# Fitting an antibody to BolA-like protein 3

How can one binder satisfy charged helices, exposed nonpolar side chains and a strand whose backbone needs hydrogen-bond partners? This site on BolA-like protein 3 from Ascaridoidea presents all of these to an antibody Fv.

Target: MLRLRLPRLLTANAHRALCSARSQTEGEKRITKLLQKRFPNATTIDVMDVSSGCGSMYQIVVECDDFKGLPKVRQHRMVTDTLKEEIASMHGVVVETSTPK

Starting design: VH: EVQLLESGGGLVQPGGSLRLSCAASGFDIDDYDTSWVRQAPGKGLEWVSSIVGSDGSTYYADSVKGRFTISRDNSKNTLYLQMNSLRAEDTAVYYCARPGDGDKYVLFEMAVWGQGTTVTVSS VL: QAVLTQPASLSASPGASASLTCTLRSGLNVGEYNIYWYQQKPGSPPQYLLRYFSDLYKQQGSGVPSRFSGSKDASANAGILLISGLQSEDEADYYCMIAEGYPLVFGGGTKLTVL

The two are predicted to dock like this:
Amino acid sequence: MLRLRLPRLLTANAHRALCSARSQTEGEKRITKLLQKRFPNATTIDVMDVSSGCGSMYQIVVECDDFKGLPKVRQHRMVTDTLKEEIASMHGVVVETSTPK
Amino acid sequence: EVQLLESGGGLVQPGGSLRLSCAASGFDIDDYDTSWVRQAPGKGLEWVSSIVGSDGSTYYADSVKGRFTISRDNSKNTLYLQMNSLRAEDTAVYYCARPGDGDKYVLFEMAVWGQGTTVTVSS
Amino acid sequence: QAVLTQPASLSASPGASASLTCTLRSGLNVGEYNIYWYQQKPGSPPQYLLRYFSDLYKQQGSGVPSRFSGSKDASANAGILLISGLQSEDEADYYCMIAEGYPLVFGGGTKLTVL
Repeated sequence: MLRLRLPRLLTANAHRALCSARSQTEGEKRITKLLQKRFPNATTIDVMDVSSGCGSMYQIVVECDDFKGLPKVRQHRMVTDTLKEEIASMHGVVVETSTPK
Repeated sequence: EVQLLESGGGLVQPGGSLRLSCAASGFDIDDYDTSWVRQAPGKGLEWVSSIVGSDGSTYYADSVKGRFTISRDNSKNTLYLQMNSLRAEDTAVYYCARPGDGDKYVLFEMAVWGQGTTVTVSS
Repeated sequence: QAVLTQPASLSASPGASASLTCTLRSGLNVGEYNIYWYQQKPGSPPQYLLRYFSDLYKQQGSGVPSRFSGSKDASANAGILLISGLQSEDEADYYCMIAEGYPLVFGGGTKLTVL
């Protein structure tokens, strides 16, 4: 119950643990591969279908040194440009980017 | 300060053409997906067209496909809408819009809007 | 059969709450959509209010008061904009929007009157 009411990505601490225990969807695998190819040095690539496997709504997190020195909008654009064909059939996408600590 | 400023509206006869401009200031126009949204007098909002991504992929509402062309000129930091074969139902205020800034990118939101430019298609 | 249906008008008293609905047509499932909400006052461009997918996946627009919130009613197949503590400046037109990639689709709008 509480795990379904996570604020932002991080109330998902327990929610993420549940999602990590589930099999990835084919959409999640495909998007992850595209991002791994674009960001081979990423320390985190986390792709979650938040539409319960419908493939309509994704939460995407990319943590990569390639983002150092770039404004957030440029970091986000690097991710969304990589996924432009996939995004064309989605009902929504939320992208978070960061540099490793 | 972040701004979008539309221009190029006016009175035009059916079958005519018009080009709208949307000048961006305070940000680089090719960093954001940008859209045209119109509103006919006394009516609701209608999405018209968007230009997205670094490569400038374009999308159109069915009501305008084949007649309207969205483009941008990054050197002038300006979005355009070329409108051909205009019809009375194209009469509207035309707005340009883009997503907001933030730690998270939320696709398809339209958080920054211009003031609009009016197009009237009438005999 | 419009994709999104909103009631044309709604009235409520200052200090009360207004619940604005955005119903998806048969064949679409509101649980699969991010619902975007916009406010428009006469003579002004629209202003983004918020989007709502679920309690875990939602966002308030910049500077939008917390008395505006989103939800969904699955049994009615509808997105909901709740405005609590209504003020006279909340009198406006309200639009919902969804995306299927592109195209983006707006509802017809609801005129909210604060009496």

Every structure here, and every gain, loss or tie, is computed rather than measured. Residues are numbered sequentially along each chain, not by an antibody convention. Each candidate is made from and compared with the template, the best design so far.

## The loop and helix contacts

Problem: Light-chain Glu100 rests against target His91. What does reversing its charge with E100R do?

Solution: Predicted binding is about the same, so the template stays. Arginine also lies against His91, suggesting that contact matters more here than charge.

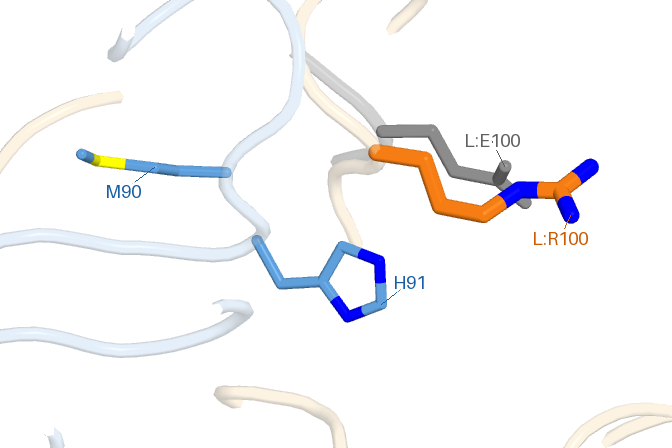
Light-chain E100R near target Met90 and His91, with the old side chain gray, the new one orange and target residues blue. The close-ups each come from a single predicted structure, whose polar contacts are dashed; the discussion ignores those that don't recur across predictions.

Problem: Light-chain Ala99 grazes target Met90 and His91. What if A99S adds a hydroxyl?

Solution: The candidate is predicted to bind about as tightly and is set aside. Serine only brushes His91, with no hydrogen bond to the target.

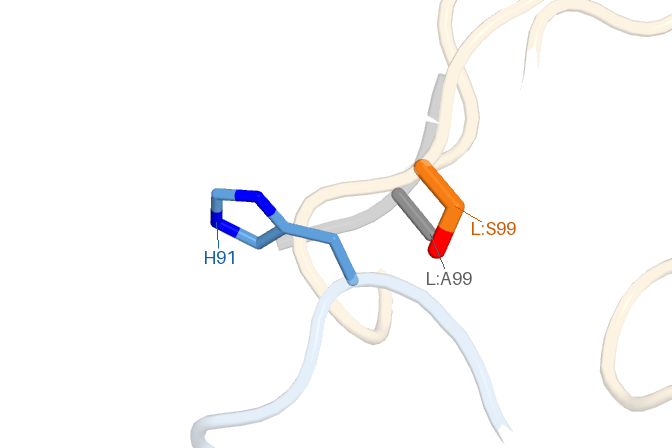
Light-chain A99S beside target His91.

Problem: Heavy-chain Asp55 lies against target Lys84 and forms a salt bridge with it. How does D55S fare?

Solution: Predicted binding holds level, and the template keeps aspartate. Serine loses the bridge and merely skims target Asp81 and Lys84, so this ion pair seems dispensable.

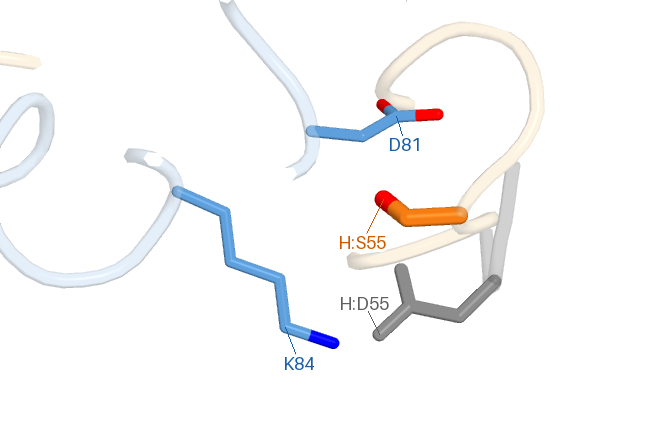
Heavy-chain D55S with target Asp81 and Lys84.

Problem: Light-chain Leu56 has no lasting target contact, while Ala99 grazes target Met90 and His91. What comes of light-chain L56S/A99S?

Solution: Predicted binding hardly moves, and neither edit is kept. Ser56 remains unengaged, while Ser99 hydrogen-bonds to the backbone of target His91 without evident benefit to the pair.

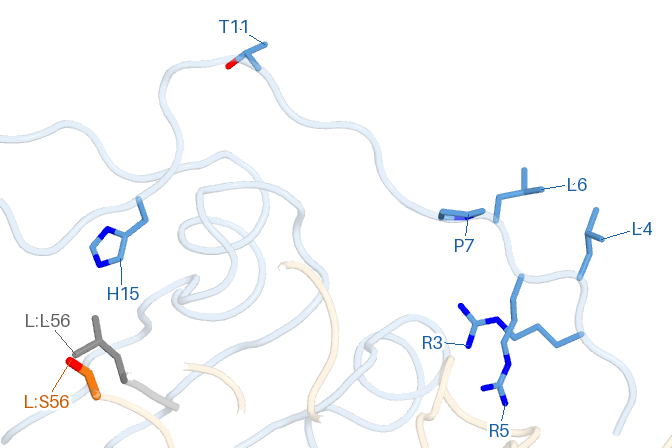
Light-chain L56S with target residues including Arg3, Leu6 and His15.

## The basic helix and neighboring strands

Problem: Heavy-chain Asp103, in CDR-H3, makes a backbone hydrogen bond to target His76. What happens when D103N removes its charge?

Solution: This candidate is predicted to bind more weakly, so aspartate stays. The backbone bond survives, pointing to the side chain, whose negative charge may suit nearby target Lys72.

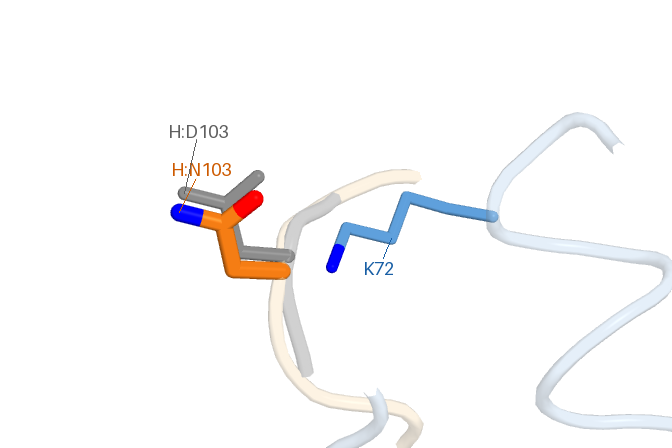
Heavy-chain D103N near target Lys72.

Problem: Heavy-chain Asp31 touches target Val73 and Arg74 and forms salt bridges with Arg74 and Arg77. Where does D31K lead?

Solution: It is predicted to bind more tightly and becomes the template. Lysine still touches Val73 and Arg74 and makes a backbone hydrogen bond to Arg77. The bridges vanish, as does that from heavy-chain Asp28 to target Arg74, while heavy-chain Tyr105 gains contact with target Val95. These changes do not readily explain the gain.

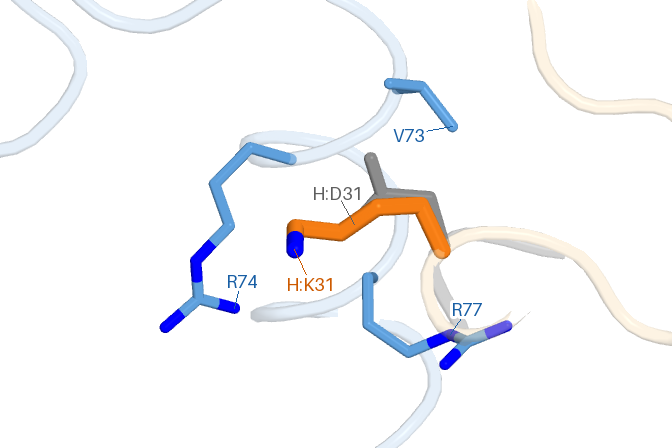
Heavy-chain D31K with target Val73, Arg74 and Arg77.

Problem: Light-chain Arg51, in the framework, only just reaches target Met57 and Val94. What does R51Y do?

Solution: Tighter binding is predicted, and the edit is carried forward. Tyrosine settles against Val94, probably because an aromatic ring suits this nonpolar patch better than a charged group.

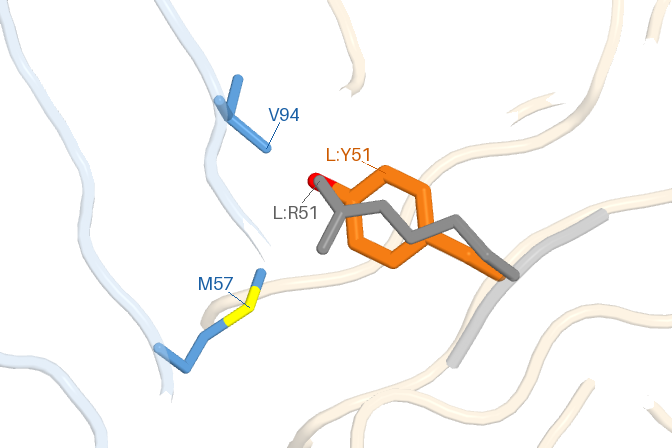
Light-chain R51Y with target Met57 and Val94.

Problem: Heavy-chain Asp103 still bonds through its backbone to target His76. How about the branched side chain of D103T?

Solution: The candidate is predicted to bind far more weakly and is dropped. That bond persists, and heavy-chain Lys104 gains a salt bridge to target Glu96, but heavy-chain Asp30, Lys31 and Ser54 lose helix contacts. Both neutral replacements do worse, which suggests that the charge matters.

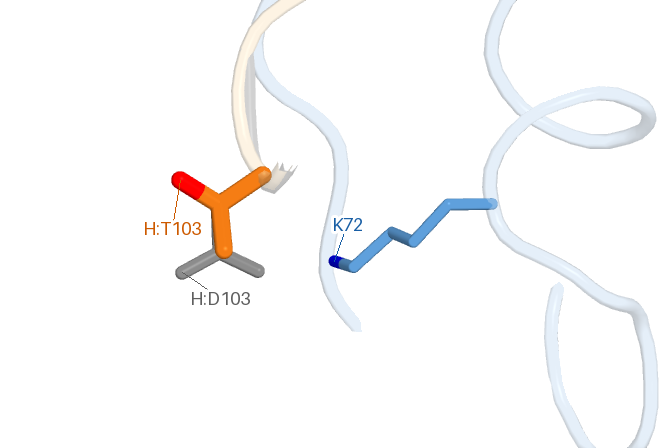
Heavy-chain D103T near target Lys72.

Problem: Light-chain Ala99 still skims target Met90 and His91. What does A99S do on the present template?

Solution: Here it is predicted to bind much more weakly, so alanine stays. Serine hydrogen-bonds to the His91 backbone, and heavy-chain Lys31 leaves target Val73. The same bond accompanied a neutral result earlier, so the surrounding sequence seems to matter in a way the contacts leave unexplained.

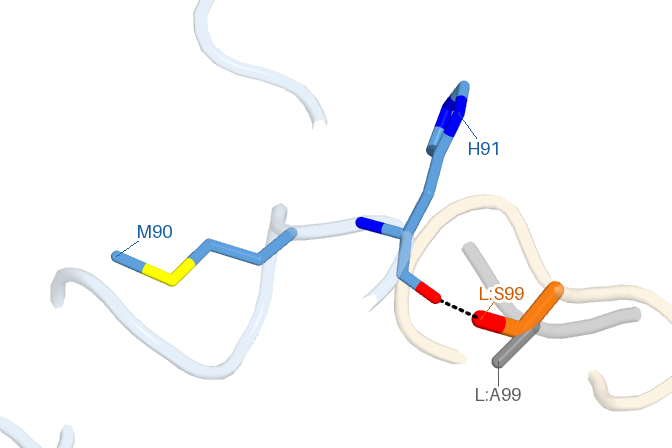
Light-chain A99S with target Met90 and His91.

## Along the helical face

Problem: Heavy-chain Tyr32 leans on target Val73, and light-chain Pro103 has no persistent target contact. What follows from Y32F/P103V at these positions?

Solution: The pair is predicted to bind more tightly and joins the template. Phe32 keeps the Val73 contact, and Val103 stays unengaged. Heavy-chain Ser57 now meets target Lys84, and light-chain Tyr102 meets target Lys84 and Ile87, while heavy-chain Phe108 leaves target His91 and Gly92. Replacing proline may let CDR-L3 resettle, but neither edit can be credited alone.

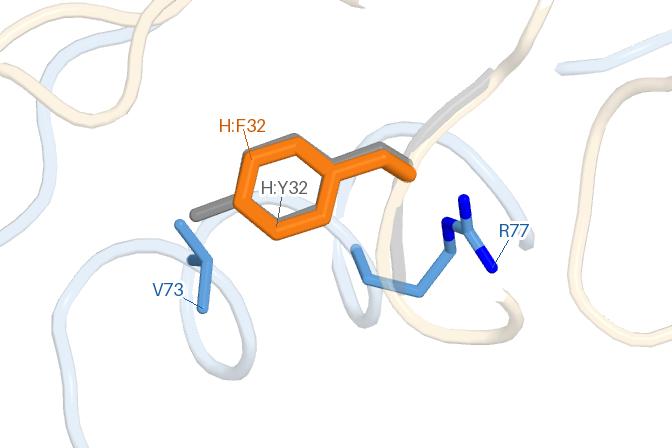
Heavy-chain Y32F with target Val73 and Arg77.

Problem: Light-chain Tyr102 lies across target Lys84, Ile87 and Ala88. What if Y102G trades its ring for flexibility?

Solution: Far weaker binding is predicted, and tyrosine remains. Glycine scarcely reaches Ala88, heavy-chain Ser57 releases target Lys84, and light-chain Gly101 loses its backbone bond to target Met90. The ring probably both covers the helix and steadies its own loop.

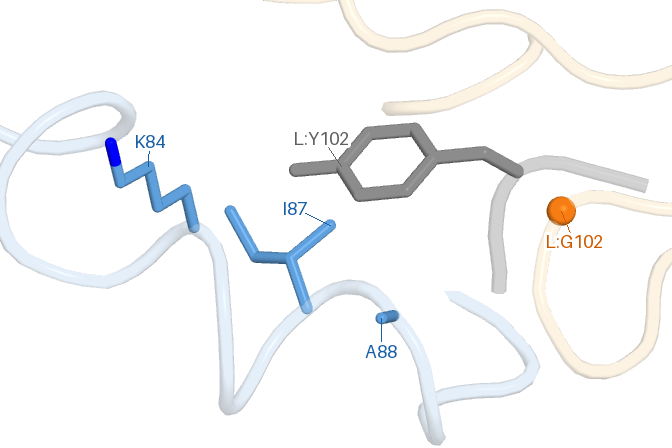
Light-chain Y102G with target Lys84, Ile87 and Ala88.

Problem: Heavy-chain Lys31 now makes only a backbone hydrogen bond to target Arg77. What happens on reverting it with K31D?

Solution: Predicted binding is essentially unchanged, so lysine stays. Aspartate keeps that bond, touches target Val73 and Arg74, and restores the Arg74 salt bridge. Lysine's earlier advantage apparently depends on context.

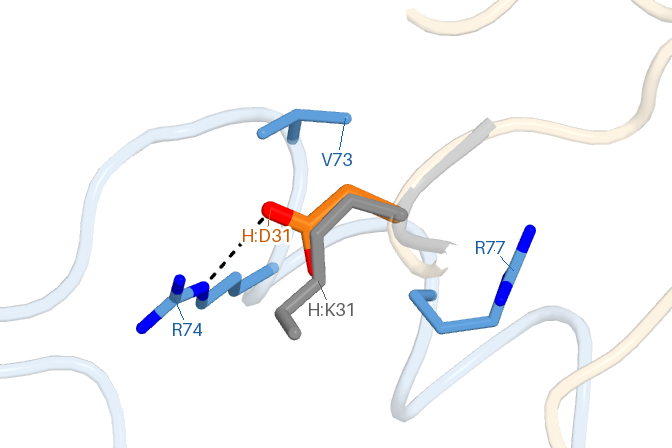
Heavy-chain K31D with target Val73, Arg74 and Arg77.

## The sheet and its adjoining loop

Problem: Light-chain Tyr57 hydrogen-bonds to target His15 and contacts target Val50 and Gln59. How does Y57I compare?

Solution: It is predicted to bind about equally well and is not adopted. Isoleucine retains only the Val50 contact, which may be all this position needs.

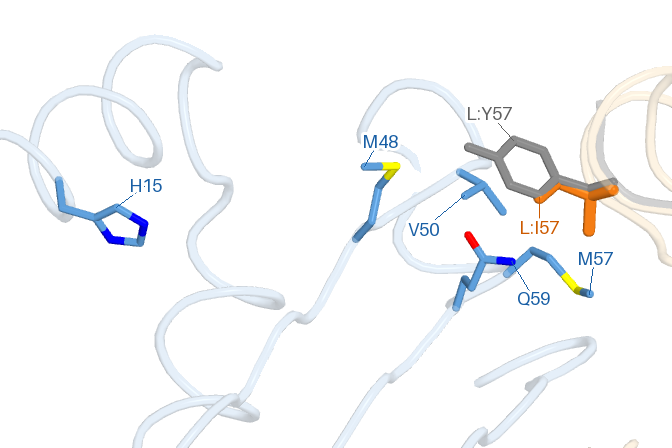
Light-chain Y57I with target residues including His15, Val50 and Gln59.

Problem: Heavy-chain Ser57 touches and hydrogen-bonds to target Lys84. Heavy-chain Tyr105 nestles among target His76, Thr80 and Val95, pairing backbones with Val95. What does S57T/Y105N do?

Solution: This candidate is predicted to bind far more weakly and is discarded. Thr57 preserves serine's contacts. Asn105 keeps His76 and the backbone pairing but no longer packs against Thr80 or Val95. Despite contacts gained elsewhere, the missing ring is a plausible cause, though the edits are not separated.

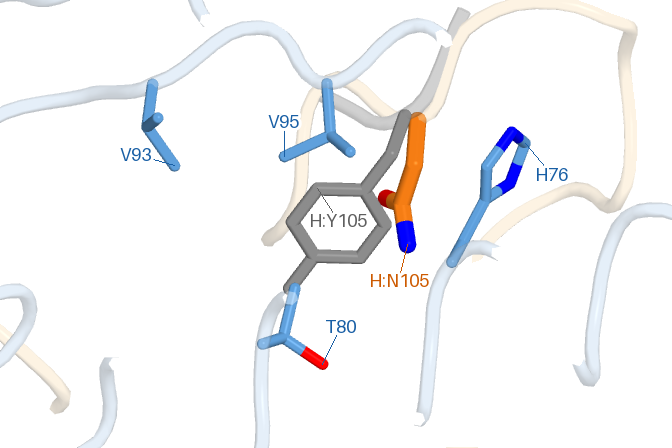
Heavy-chain Y105N with target His76, Thr80, Val93 and Val95.

Problem: Heavy-chain Tyr105 contacts target His76, Thr80 and Val95, and light-chain Tyr57 meets target His15, Val50 and Gln59. What about Y105F/Y57H?

Solution: Predicted binding is comparable, leaving the template as it is. Phe105 reproduces tyrosine's contacts, suggesting that the hydroxyl is unnecessary. His57 keeps Val50 and hydrogen-bonds to Gln59.

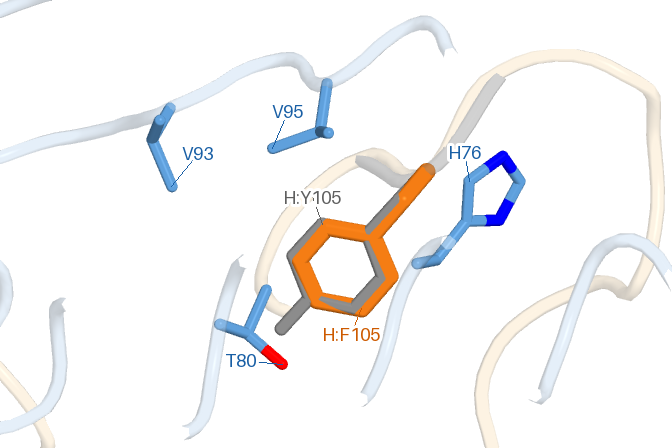
Heavy-chain Y105F with target His76, Thr80, Val93 and Val95.

Problem: Heavy-chain Asp33 forms a salt bridge with target Arg77, while heavy-chain Tyr105 spans target His76, Thr80 and Val95. How does D33A/Y105N fare?

Solution: Much weaker binding is predicted, and neither edit is kept. The candidate cannot be placed reliably on the target, so its contacts are unknown. Losing the charge, the ring or both could be responsible.

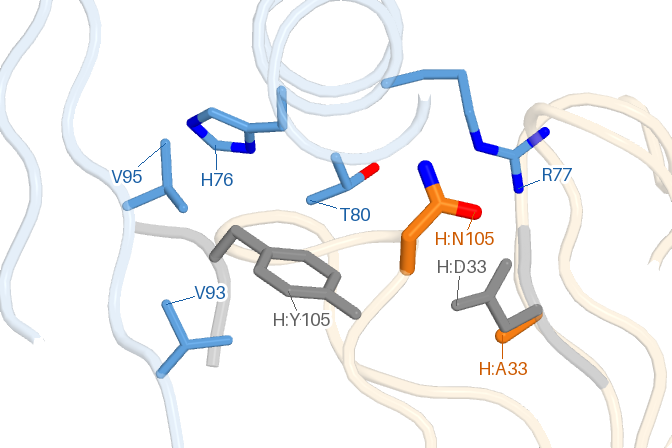
Heavy-chain D33A/Y105N laid onto the template's pose, with target His76, Arg77, Thr80, Val93 and Val95.

Problem: Light-chain Tyr36 lightly brushes target His91 and Gly92. What does Y36N change?

Solution: Little changes in predicted binding, and the template stands. Asparagine has no stable target contact, so this ring probably contributes little.

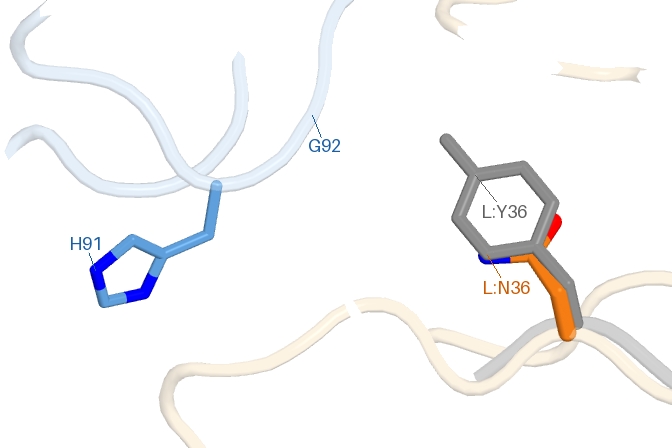
Light-chain Y36N with target His91 and Gly92.

Problem: Light-chain Gly101 shares a backbone-to-backbone hydrogen bond with target Met90. What if G101E gives it a side chain?

Solution: The candidate is predicted to bind far more weakly, so glycine stays. Glutamate touches target Ser89, but the Met90 bond disappears, along with helix contacts from heavy-chain Asp33, Ser54 and Ser57. Glycine probably permits a close approach or backbone shape that glutamate cannot.

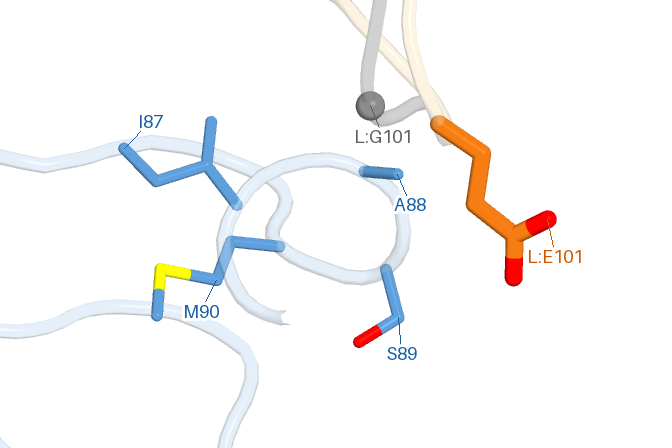
Light-chain G101E with target Ile87, Ala88, Ser89 and Met90.

## The whole interface

The best design carries heavy-chain D31K/Y32F and light-chain R51Y/P103V. It is predicted to bind far more tightly than the start, with a confidently modelled interface.

Final design: VH: EVQLLESGGGLVQPGGSLRLSCAASGFDIDKFDTSWVRQAPGKGLEWVSSIVGSDGSTYYADSVKGRFTISRDNSKNTLYLQMNSLRAEDTAVYYCARPGDGDKYVLFEMAVWGQGTTVTVSS VL: QAVLTQPASLSASPGASASLTCTLRSGLNVGEYNIYWYQQKPGSPPQYLLYYFSDLYKQQGSGVPSRFSGSKDASANAGILLISGLQSEDEADYYCMIAEGYVLVFGGGTKLTVL

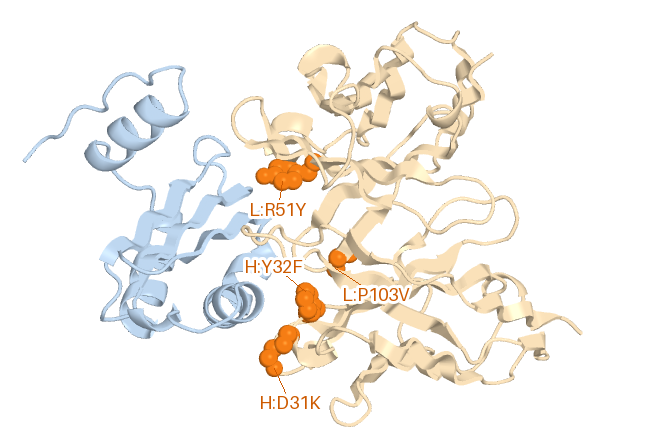
The final complex, with the target pale blue, the binder pale orange and side chains that differ from the start as orange spheres.

What, then, does this target want? The predictions favor backbone pairing supported by nonpolar packing: heavy-chain Tyr105 and Leu107 pair with target Val95 and Val93, and light-chain Gly101 with target Met90. They favor aromatic rings at heavy-chain 105 and light-chain 51 and 102, aspartate at heavy-chain 103, and heavy-chain Phe32 together with light-chain Val103.

Heavy-chain 55 and light-chain 36, 57 and 100 tolerate the replacements tried, and heavy-chain 31 shows no consistent charge preference. The predictions argue against neutralizing heavy-chain Asp103, stripping the ring from light-chain Tyr102 or probably heavy-chain Tyr105, and enlarging light-chain Gly101 or, in some contexts, Ala99.